# Designing a nanobody against a cod CARD protein

The surface this nanobody covers is a patchwork of helices and loops, rich in charged side chains, on a CARD domain-containing protein from Atlantic cod (Gadus morhua). All structures and binding effects here are computed, and only experiments could confirm them.

Target sequence, possibly one domain of the protein: MRRERMGVLPLRPLCLWNMAAGAKLRGELRRIRSEFVERVSGPVIKGLVDDLWQQKVFSTEEKDYVIEDQKSKADQARRLIDMVMGKGERASQAMIDSMKKRDEHLCSTLGLMSSLAGVGELLP

Starting nanobody: QVQLVESGGGLVQAGGSLRLSCAASGATIGNFDITWFRQAPGKEREFVAAVFVGLGGTTYLPSVKGRFTISRDNAKNTVYLQMSSLKPEDTAVYYCGGDDPSLPSPNDPFDYWGQGTQVTVSS

A model of the two together, with the target as the first chain:
């Protein structure tokens, strides 16, 4: 059975994608989304946003949108995780790395540390 | 073989409207998260809008929220970006990217994306 290459541009890097096989990090964020929104603290939200902004994952406009003062912490958490998931796998990786640094207990409770430690691919 | 093709770009005056299309072949677009990105010359690629599978909903770049609407039409196997109240700052090449949850994590932001469609907003 022949596989034809679709006209996808730009083409995926074959070696890197195959070597990075494992659960999609955006999928992991989707799985834990509702519990993240329920459990995350305000200070951790602000820390995550600051980290993503420093790494240029978030623009200043996006940072200000997430931490808008008149929104509940739950709404801020929803804005944060949804925007990260929309940005793709690299943004999702950056968020998970930041969560591990800032609130390792939350990551353990959500099941992220166990899953990522088992794969051994997450960079601190 | 999955292919995403963007269309609907063009030249429009400020305040005008355009609808971009992201049409899929070789797969059902409803199974993918779809994200629109844009890139202006000399600038970094910028997230614009995403629509997620299932109950995940949508999210937008704050500066386009209220002006742009992302939507699915599964009957046409297409995701749309309806753009209104266009500004010269919206001038860019617009790309749609697709992410299949069943595939391994890619090194790129998405599993598939197309060649882009040019949007030019004149004053």
């Amino acid at each position: 059975m022949r596989r034809e290459r679709m006209g996808v541009l730009p083409l995926r890097p074959l070696c890197l994608w195959n070597m990075a096989a494992g659960a999609k990090l955006r999928g992991e964020l989707r799985r834990i989304r509702s519990e993240f929104v329920e459990r995350v603290s305000g200070p951790v939200i602000k820390g995550l946003v600051d980290d993503l902004w420093q790494q240029k994952v978030f623009s200043t406009e996006e940072k200000d949108y997430v931490i808008e003062d008149q929104k509940s912490k739950a709404d801020q958490a929803r804005r944060l995780i949804d925007m990260v998931m929309g940005k793709g796998e690299r943004a999702s990786q950056a968020m998970i790395d930041s969560m591990k640094k800032r609130d390792e207990h939350l990551c353990s409770t959500l099941g992220l540390m166990s899953s990522l430690a088992g794969v051994g691919e997450l960079l601190p | 073989q999955v292919q995403l093709v963007e269309s609907g770009g063009g030249l429009v005056q400020a305040g005008g409207s355009l609808r971009l299309s992201c049409a899929a072949s070789g797969a059902t677009i409803g199974n993918f998260d779809i994200t629109w990105f844009r890139q202006a010359p000399g600038k970094e690629r910028e997230f614009v809008a995403a629509v997620f599978v299932g109950l995940g909903g949508t999210t937008y770049l704050p500066s386009v929220k209220g002006r742009f609407t992302i939507s699915r039409d599964n009957a046409k196997n297409t995701v749309y970006l309806q753009m209104s109240s266009l500004k010269p700052e919206d001038t860019a090449v617009y790309y749609c990217g697709g992410d299949d949850p069943s595939l391994p994590s890619p090194n790129d932001p998405f599993d598939y994306w197309g060649q882009g469609t040019q949007v030019t907003v004149s004053s």

Numbering runs sequentially along each chain and follows no antibody scheme. Every replacement is in the binder, and each variant is compared with the reference, the best design so far.

## D100E and D111N

In CDR3, the backbone of Asp100 hydrogen-bonds to the target's Lys24, and Asp111 forms a salt bridge with that lysine. What happens if one acid lengthens and the other becomes neutral?

Result: The variant ranks worse. The binder moves, Glu100 has no lasting contact, and Asn111 only grazes Lys24. Weaker engagement of the lysine is a likely cause, though either replacement could be responsible.

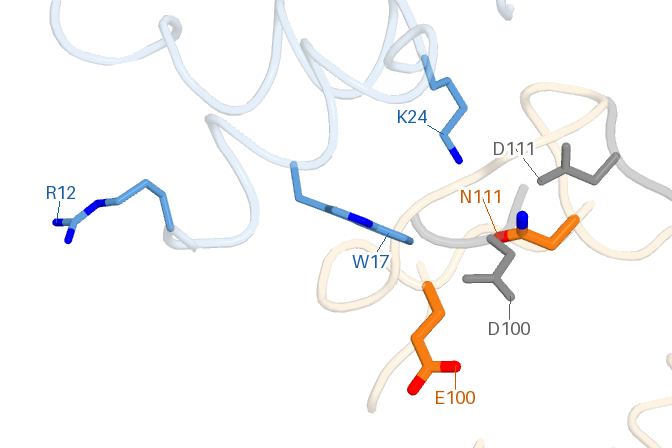
D100E and D111N near the target's Lys24, with old side chains gray, new ones orange and target residues blue. In every panel, a dashed line is a polar contact in that particular model; the text follows the consensus of the predictions, so the two can differ.

## N31S

Asn31, in CDR1, makes no consistent contact with the target. Does a smaller polar residue matter here?

Result: The ranking is about the same, and the reference stays. Although the binder shifts, Ser31 also stays clear of the target, which probably explains the indifference.

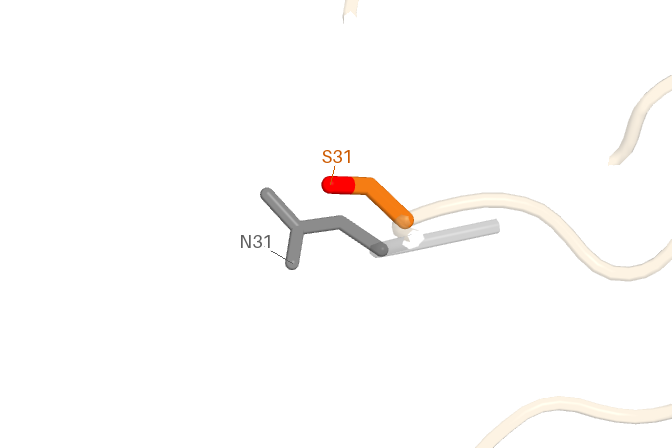
N31S, with no target residue close enough to draw.

## D99L and D111F

Asp99 of CDR3 forms salt bridges with the target's Lys24 and Arg26, while lying near its like-charged Glu89. Asp111 also pairs with Lys24. How do hydrophobic side chains compare?

Result: This variant ranks far lower, with no reliable binding arrangement. Neither leucine nor phenylalanine can balance a positive charge, so the pair probably leaves this basic patch without partners.

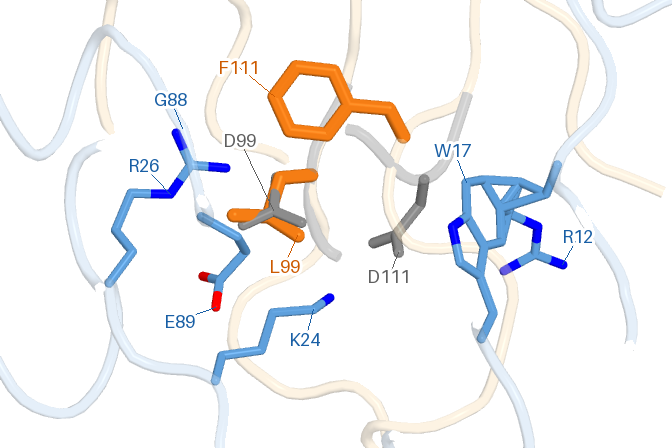
D99L and D111F laid onto the reference pose, near the target's Lys24, Arg26 and Glu89.

## P104N and N107Y

In CDR3, Pro104 brushes the target's Gly22 and Lys24, and the backbone of Asn107 hydrogen-bonds to its Arg90. What follows from freeing the proline position and adding an aromatic ring?

Result: Binding is predicted to be much weaker. In an altered pose, Asn104 skims the target's Ala23 and Lys24, and Tyr107 skims its Asn18. The lost Arg90 bond may contribute, but the two effects are entangled.

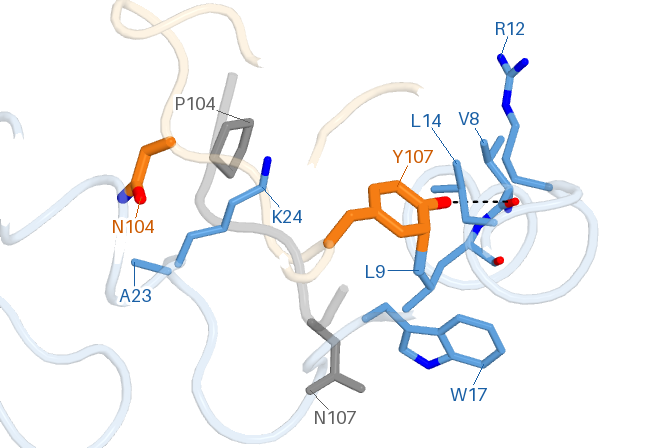
P104N and N107Y near the target's Trp17, Ala23 and Lys24, with the old binder laid onto the new pose.

## D33T and P106D

Asp33, in CDR1, forms salt bridges with the target's Arg26 and Arg30. Pro106, in CDR3, rests against its Glu89. What if the binder gives up an acid at one site and gains one at the other?

Result: The design ranks far worse and cannot be placed with confidence. Threonine cannot form those salt bridges, and Asp106 may repel Glu89. Either could explain the decline.

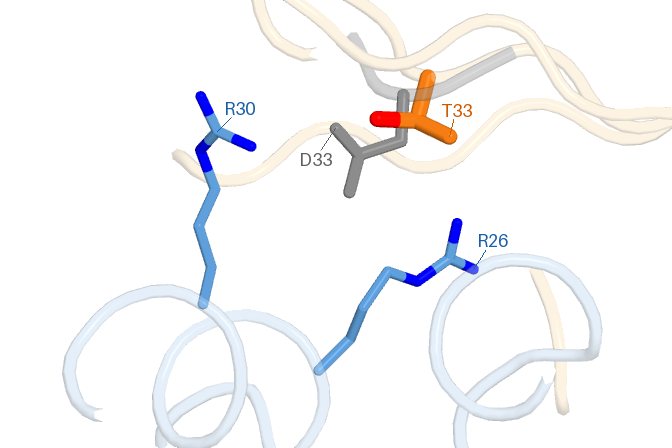
D33T beside the target's Arg26 and Arg30.

## A50G

Ala50, in CDR2, lightly touches the target's Gly86. What does removing its methyl group do?

Result: The variant ranks lower. The binder shifts and Gly50 loses the contact. The methyl may fill a small space or steady the binder's own backbone.

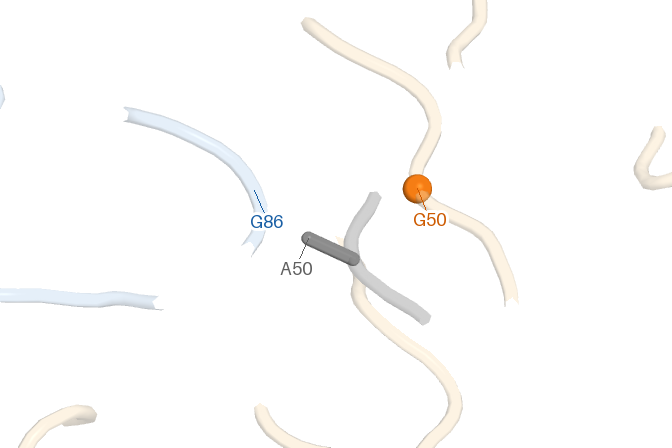
A50G next to the target's Gly86.

## Y112E

Tyr112, at the end of CDR3, has no persistent target contact. How does an acid fare in place of its ring?

Result: Predicted binding is far weaker, and no dependable pose emerges. Target contacts do not explain this; the ring may support the shape of CDR3.

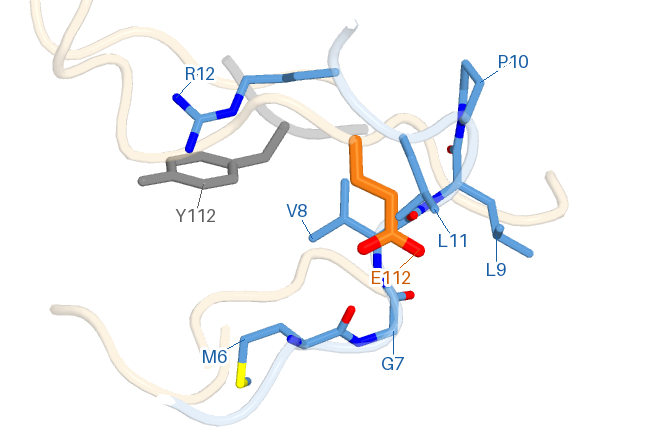
Y112E laid onto the reference pose, near target residues Met6 through Arg12.

## L103F and D108W

Within CDR3, Leu103 hydrogen-bonds through its backbone to the target's Lys24, and Asp108 grazes its Leu11. What do two large aromatics do here?

Result: They rank far worse together, leaving the binder's placement uncertain. The added bulk might disturb the loop, but neither ring can be singled out.

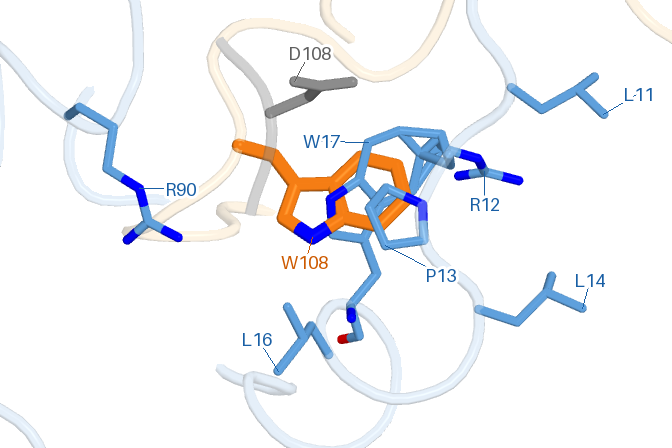
D108W laid onto the reference pose, near the target's Leu11, Trp17 and Arg90.

## N107Y

Asn107 supplies a backbone hydrogen bond to the target's Arg90. How does tyrosine behave here when Pro104 stays?

Result: The variant is predicted to bind more weakly. The binder reorients, and Tyr107 lies against the target's Arg3 and Lys24, apparently a poor exchange for the Arg90 bond. The steeper fall of the earlier pair suggests that P104N added a cost in that setting.

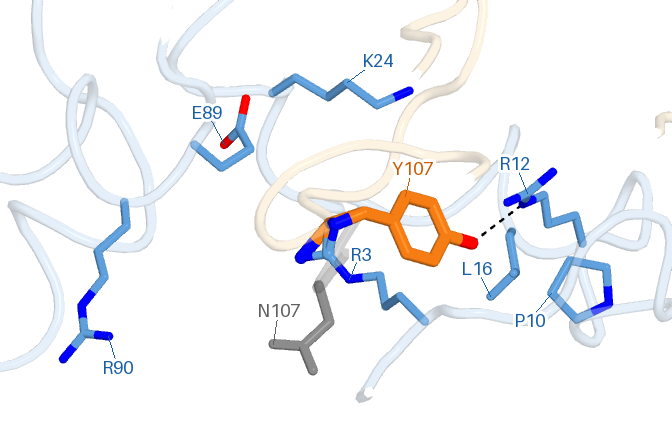
N107Y with the target's Arg3, Lys24 and Arg90.

## A50E and P106K

Ala50 just reaches the target's Gly86, and Pro106 leans on its Glu89. What happens when both become long and charged?

Result: The ranking is far lower, and the complex has no trustworthy pose. Lysine could in principle pair with Glu89, but losing proline's rigidity or crowding a glutamate against Gly86 may outweigh that.

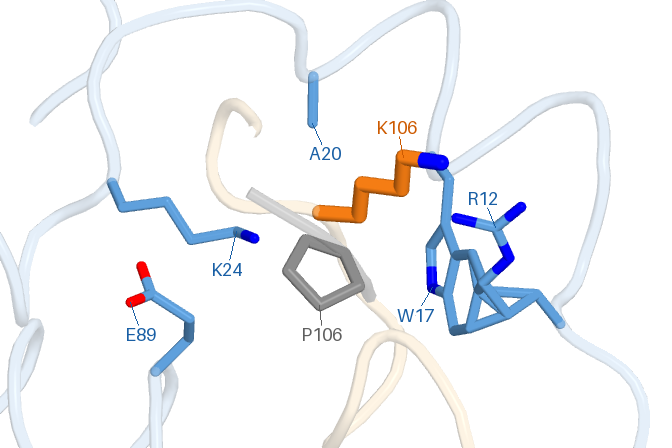
P106K laid onto the reference pose, near the target's Lys24 and Glu89.

## T58S and L103I

Thr58, in CDR2, has no regular target contact, while the backbone of Leu103 bonds to the target's Lys24. What comes of two conservative replacements?

Result: This variant ranks better and becomes the reference, carrying both forward. Ile103 keeps the hydrogen bond and also nestles against Lys24, whose long hydrocarbon stem suits a nonpolar neighbor. As the binder shifts, its Val53 gains a backbone hydrogen bond to the target's Arg30, and its Asp99 moves away from the target's Glu89. Ser58 makes no steady contact, so isoleucine is the likelier contributor, though it is not tested alone.

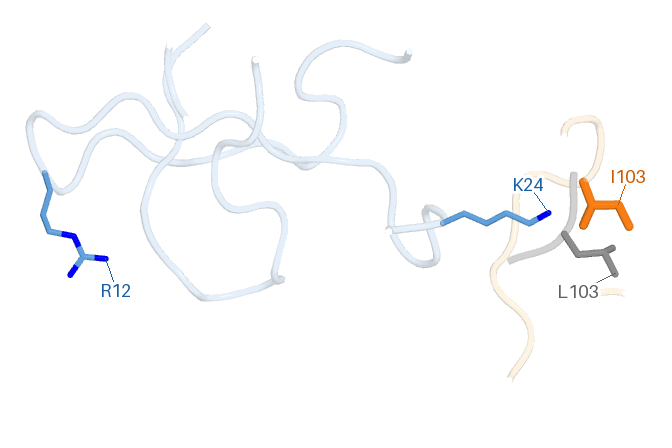
L103I near the target's Arg12 and Lys24.

## I103P and S105T

Ile103 now holds the target's Lys24 by both packing and a backbone bond, and Ser105 brushes its Gly22 and Lys24. How does CDR3 respond to a proline and a branched threonine?

Result: Much weaker binding is predicted. The pose changes, Pro103 loses contact, Thr105 only skims Lys24, and the binder's Asp100 loses its bond to that lysine too. Proline restricts the backbone and may bend the loop out of register, although threonine could share the blame.

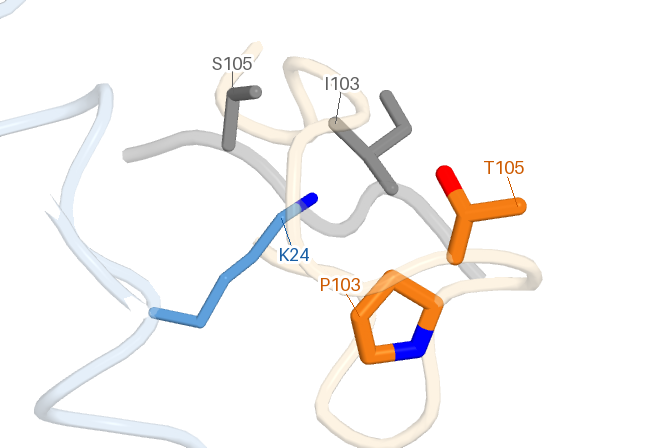
I103P and S105T near the target's Lys24, with the old binder laid onto the new pose.

## L55I and P104E

Leu55, in CDR2, grazes the target's Arg33. Pro104 lightly touches its Gly22, Ala23 and Lys24. What do isoleucine and glutamate bring?

Result: The pair ranks higher, and both enter the reference. Ile55 sits against Arg33, while Glu104 forms a backbone-to-backbone hydrogen bond with Lys24. Replacing proline frees a backbone NH, but the earlier Asn104 had one too and made no such bond, so side chain or context probably matters. The credit cannot be divided between the two replacements.

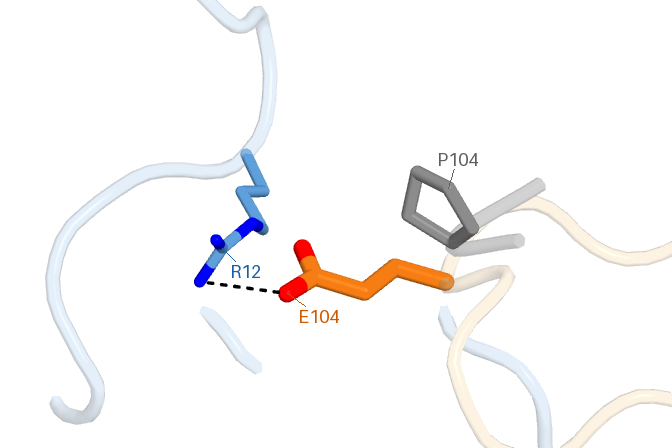
P104E near the target's Arg12, with the old binder laid onto the new pose.

## T35N and D99Q

Thr35, in CDR1, hydrogen-bonds to the backbone of the target's Gly86. Asp99 now forms salt bridges with its Lys24, Arg26 and Arg30. How do neutral amides perform in these places?

Result: The variant ranks far worse. Asn35 keeps the Gly86 bond, and both amides hydrogen-bond to Arg26, but the salt bridges of position 99 vanish. The binder also shifts, pulling its Pro106 off the target's Gly22 and Glu89. As with the earlier leucine pair, lost charge at position 99 is a plausible cause, though never isolated.

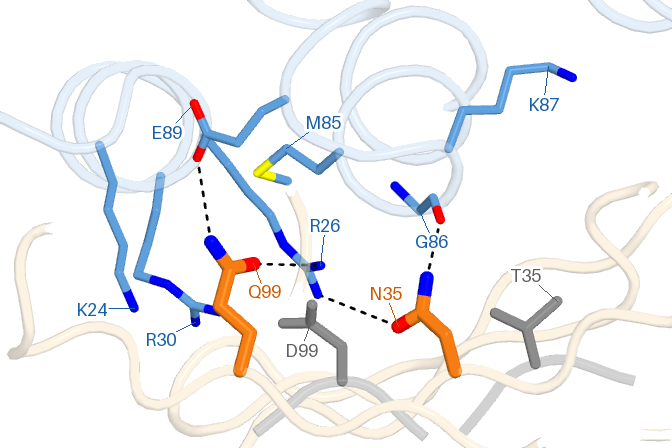
T35N and D99Q among the target's Lys24, Arg26, Arg30 and Gly86.

## P106I

In the current reference, Pro106 fits against the target's Gly22, Ala23, Lys24 and Glu89. How does another nonpolar residue compare?

Result: Isoleucine is predicted to bind more weakly. It keeps Ala23 and Glu89 but loses Gly22 and Lys24, and the binder's Pro62 parts from the target's Met83. Proline's compact ring seems to suit this spot, consistent with the poorer pairs containing aspartate or lysine here.

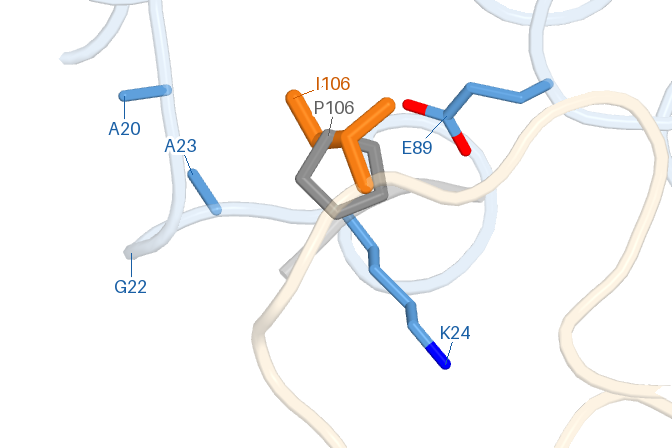
P106I with the target's Gly22, Ala23, Lys24 and Glu89.

## D33F

Asp33 pairs with the target's Arg26 and Arg30. Aromatic rings can also stack against arginine, so which does this site prefer?

Result: Phenylalanine ranks far lower. It reaches the target's Arg30 and Met85, but the salt bridges disappear. The binder moves, and its Thr35 and Asp100 lose their bonds to the target's Gly86 and Lys24, respectively. Together with the earlier threonine pair, this suggests a need for negative charge here.

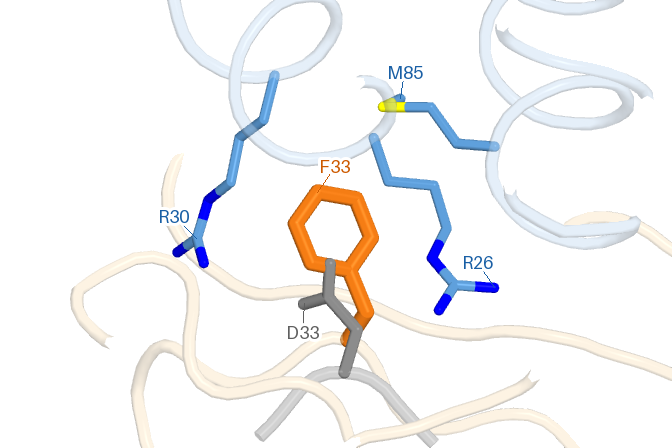
D33F beside the target's Arg26, Arg30 and Met85.

## F110R

Phe110, in CDR3, lies over the target's Gly88. What changes with a flexible, positive side chain?

Result: Predicted binding becomes far weaker. In a shifted pose, Arg110 hydrogen-bonds to the backbone of the target's Met85 but sits close to its Arg26. Charge repulsion and lost aromatic packing probably outweigh the new bond.

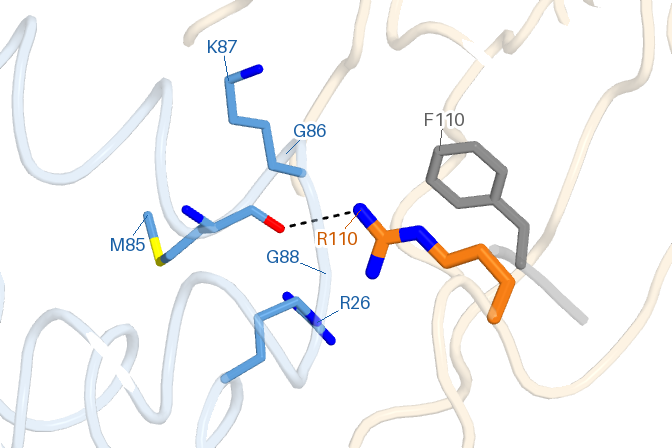
F110R near the target's Arg26, Met85 and Gly88.

## P109D

Pro109, in CDR3, makes only glancing contact with the target's Gly88 and Glu89. What does an aspartate do here?

Result: The variant is predicted to bind more tightly and becomes the reference. Asp109 settles against the target's Gly88 and Arg90, hydrogen-bonds to the backbone of its Glu89 and Arg90, and forms a salt bridge with Arg90. The binder adjusts, bringing its framework Phe37 against the target's Lys87. Aspartate offers both a backbone NH and a short carboxylate side chain, which likely suit this exposed backbone and its neighboring arginine.

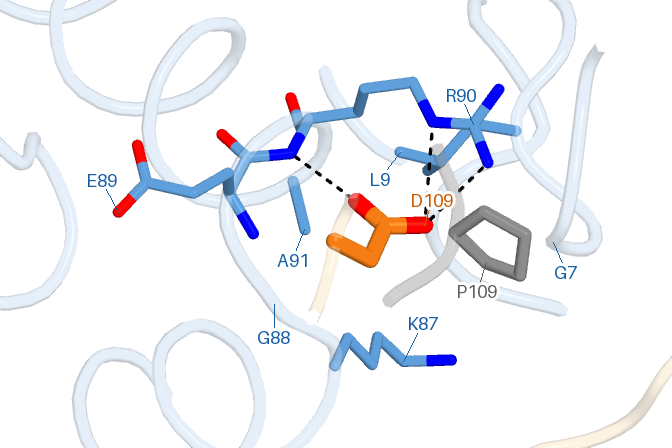
P109D with the target's Gly88, Glu89 and Arg90.

## What this target wants

The best design carries L55I, T58S, L103I, P104E and P109D. It ranks far better than the start, and its predicted interface is confident.

Final nanobody: QVQLVESGGGLVQAGGSLRLSCAASGATIGNFDITWFRQAPGKEREFVAAVFVGIGGSTYLPSVKGRFTISRDNAKNTVYLQMSSLKPEDTAVYYCGGDDPSIESPNDDFDYWGQGTQVTVSS

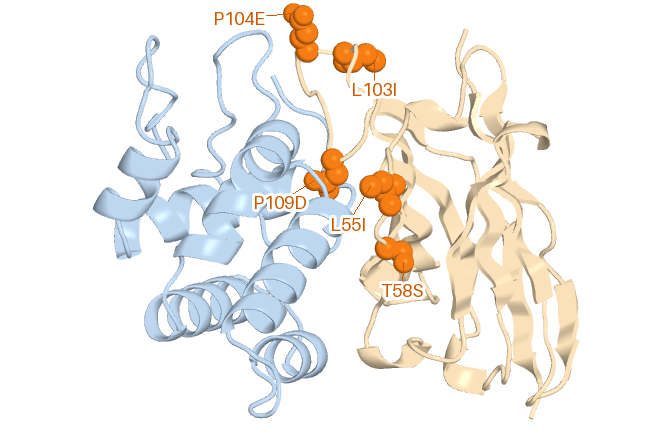
The final complex, with the target pale blue, the binder pale orange and side chains that differ from the start as orange spheres.

Above all, the predictions favor acids facing the target's basic residues. The binder's Asp33 meets Arg26 and Arg30, its Asp99 meets Lys24 and Arg26, its Asp111 meets Lys24, and its Asp108 and Asp109 meet Arg90. Single replacements support this most directly at positions 33 and 109.

They also favor a close fit to the target's loops. The binder's Asp100 and Ile103 offer backbone bonds to Lys24, while its compact Pro106 lies between Lys24 and Glu89. Around the target's Gly86, Lys87 and Gly88, the binder places a hydrogen bond from Thr35 and the rings of Phe37, Phe47, Phe52 and Phe110. Its framework residues Leu61, Pro62, Ser63 and Lys65 cover the target's Glu61, Glu62 and Tyr65, though no variant probes them.

The predictions disfavor neutralizing the central acids, putting positive charge near the target's Arg26, and replacing the binder's Pro106. Tyrosine at binder position 107 ranks worse, as do the pairs with proline or phenylalanine at 103. The binder's Ala50 and Tyr112 also appear worth keeping, despite having little or no contact with the target.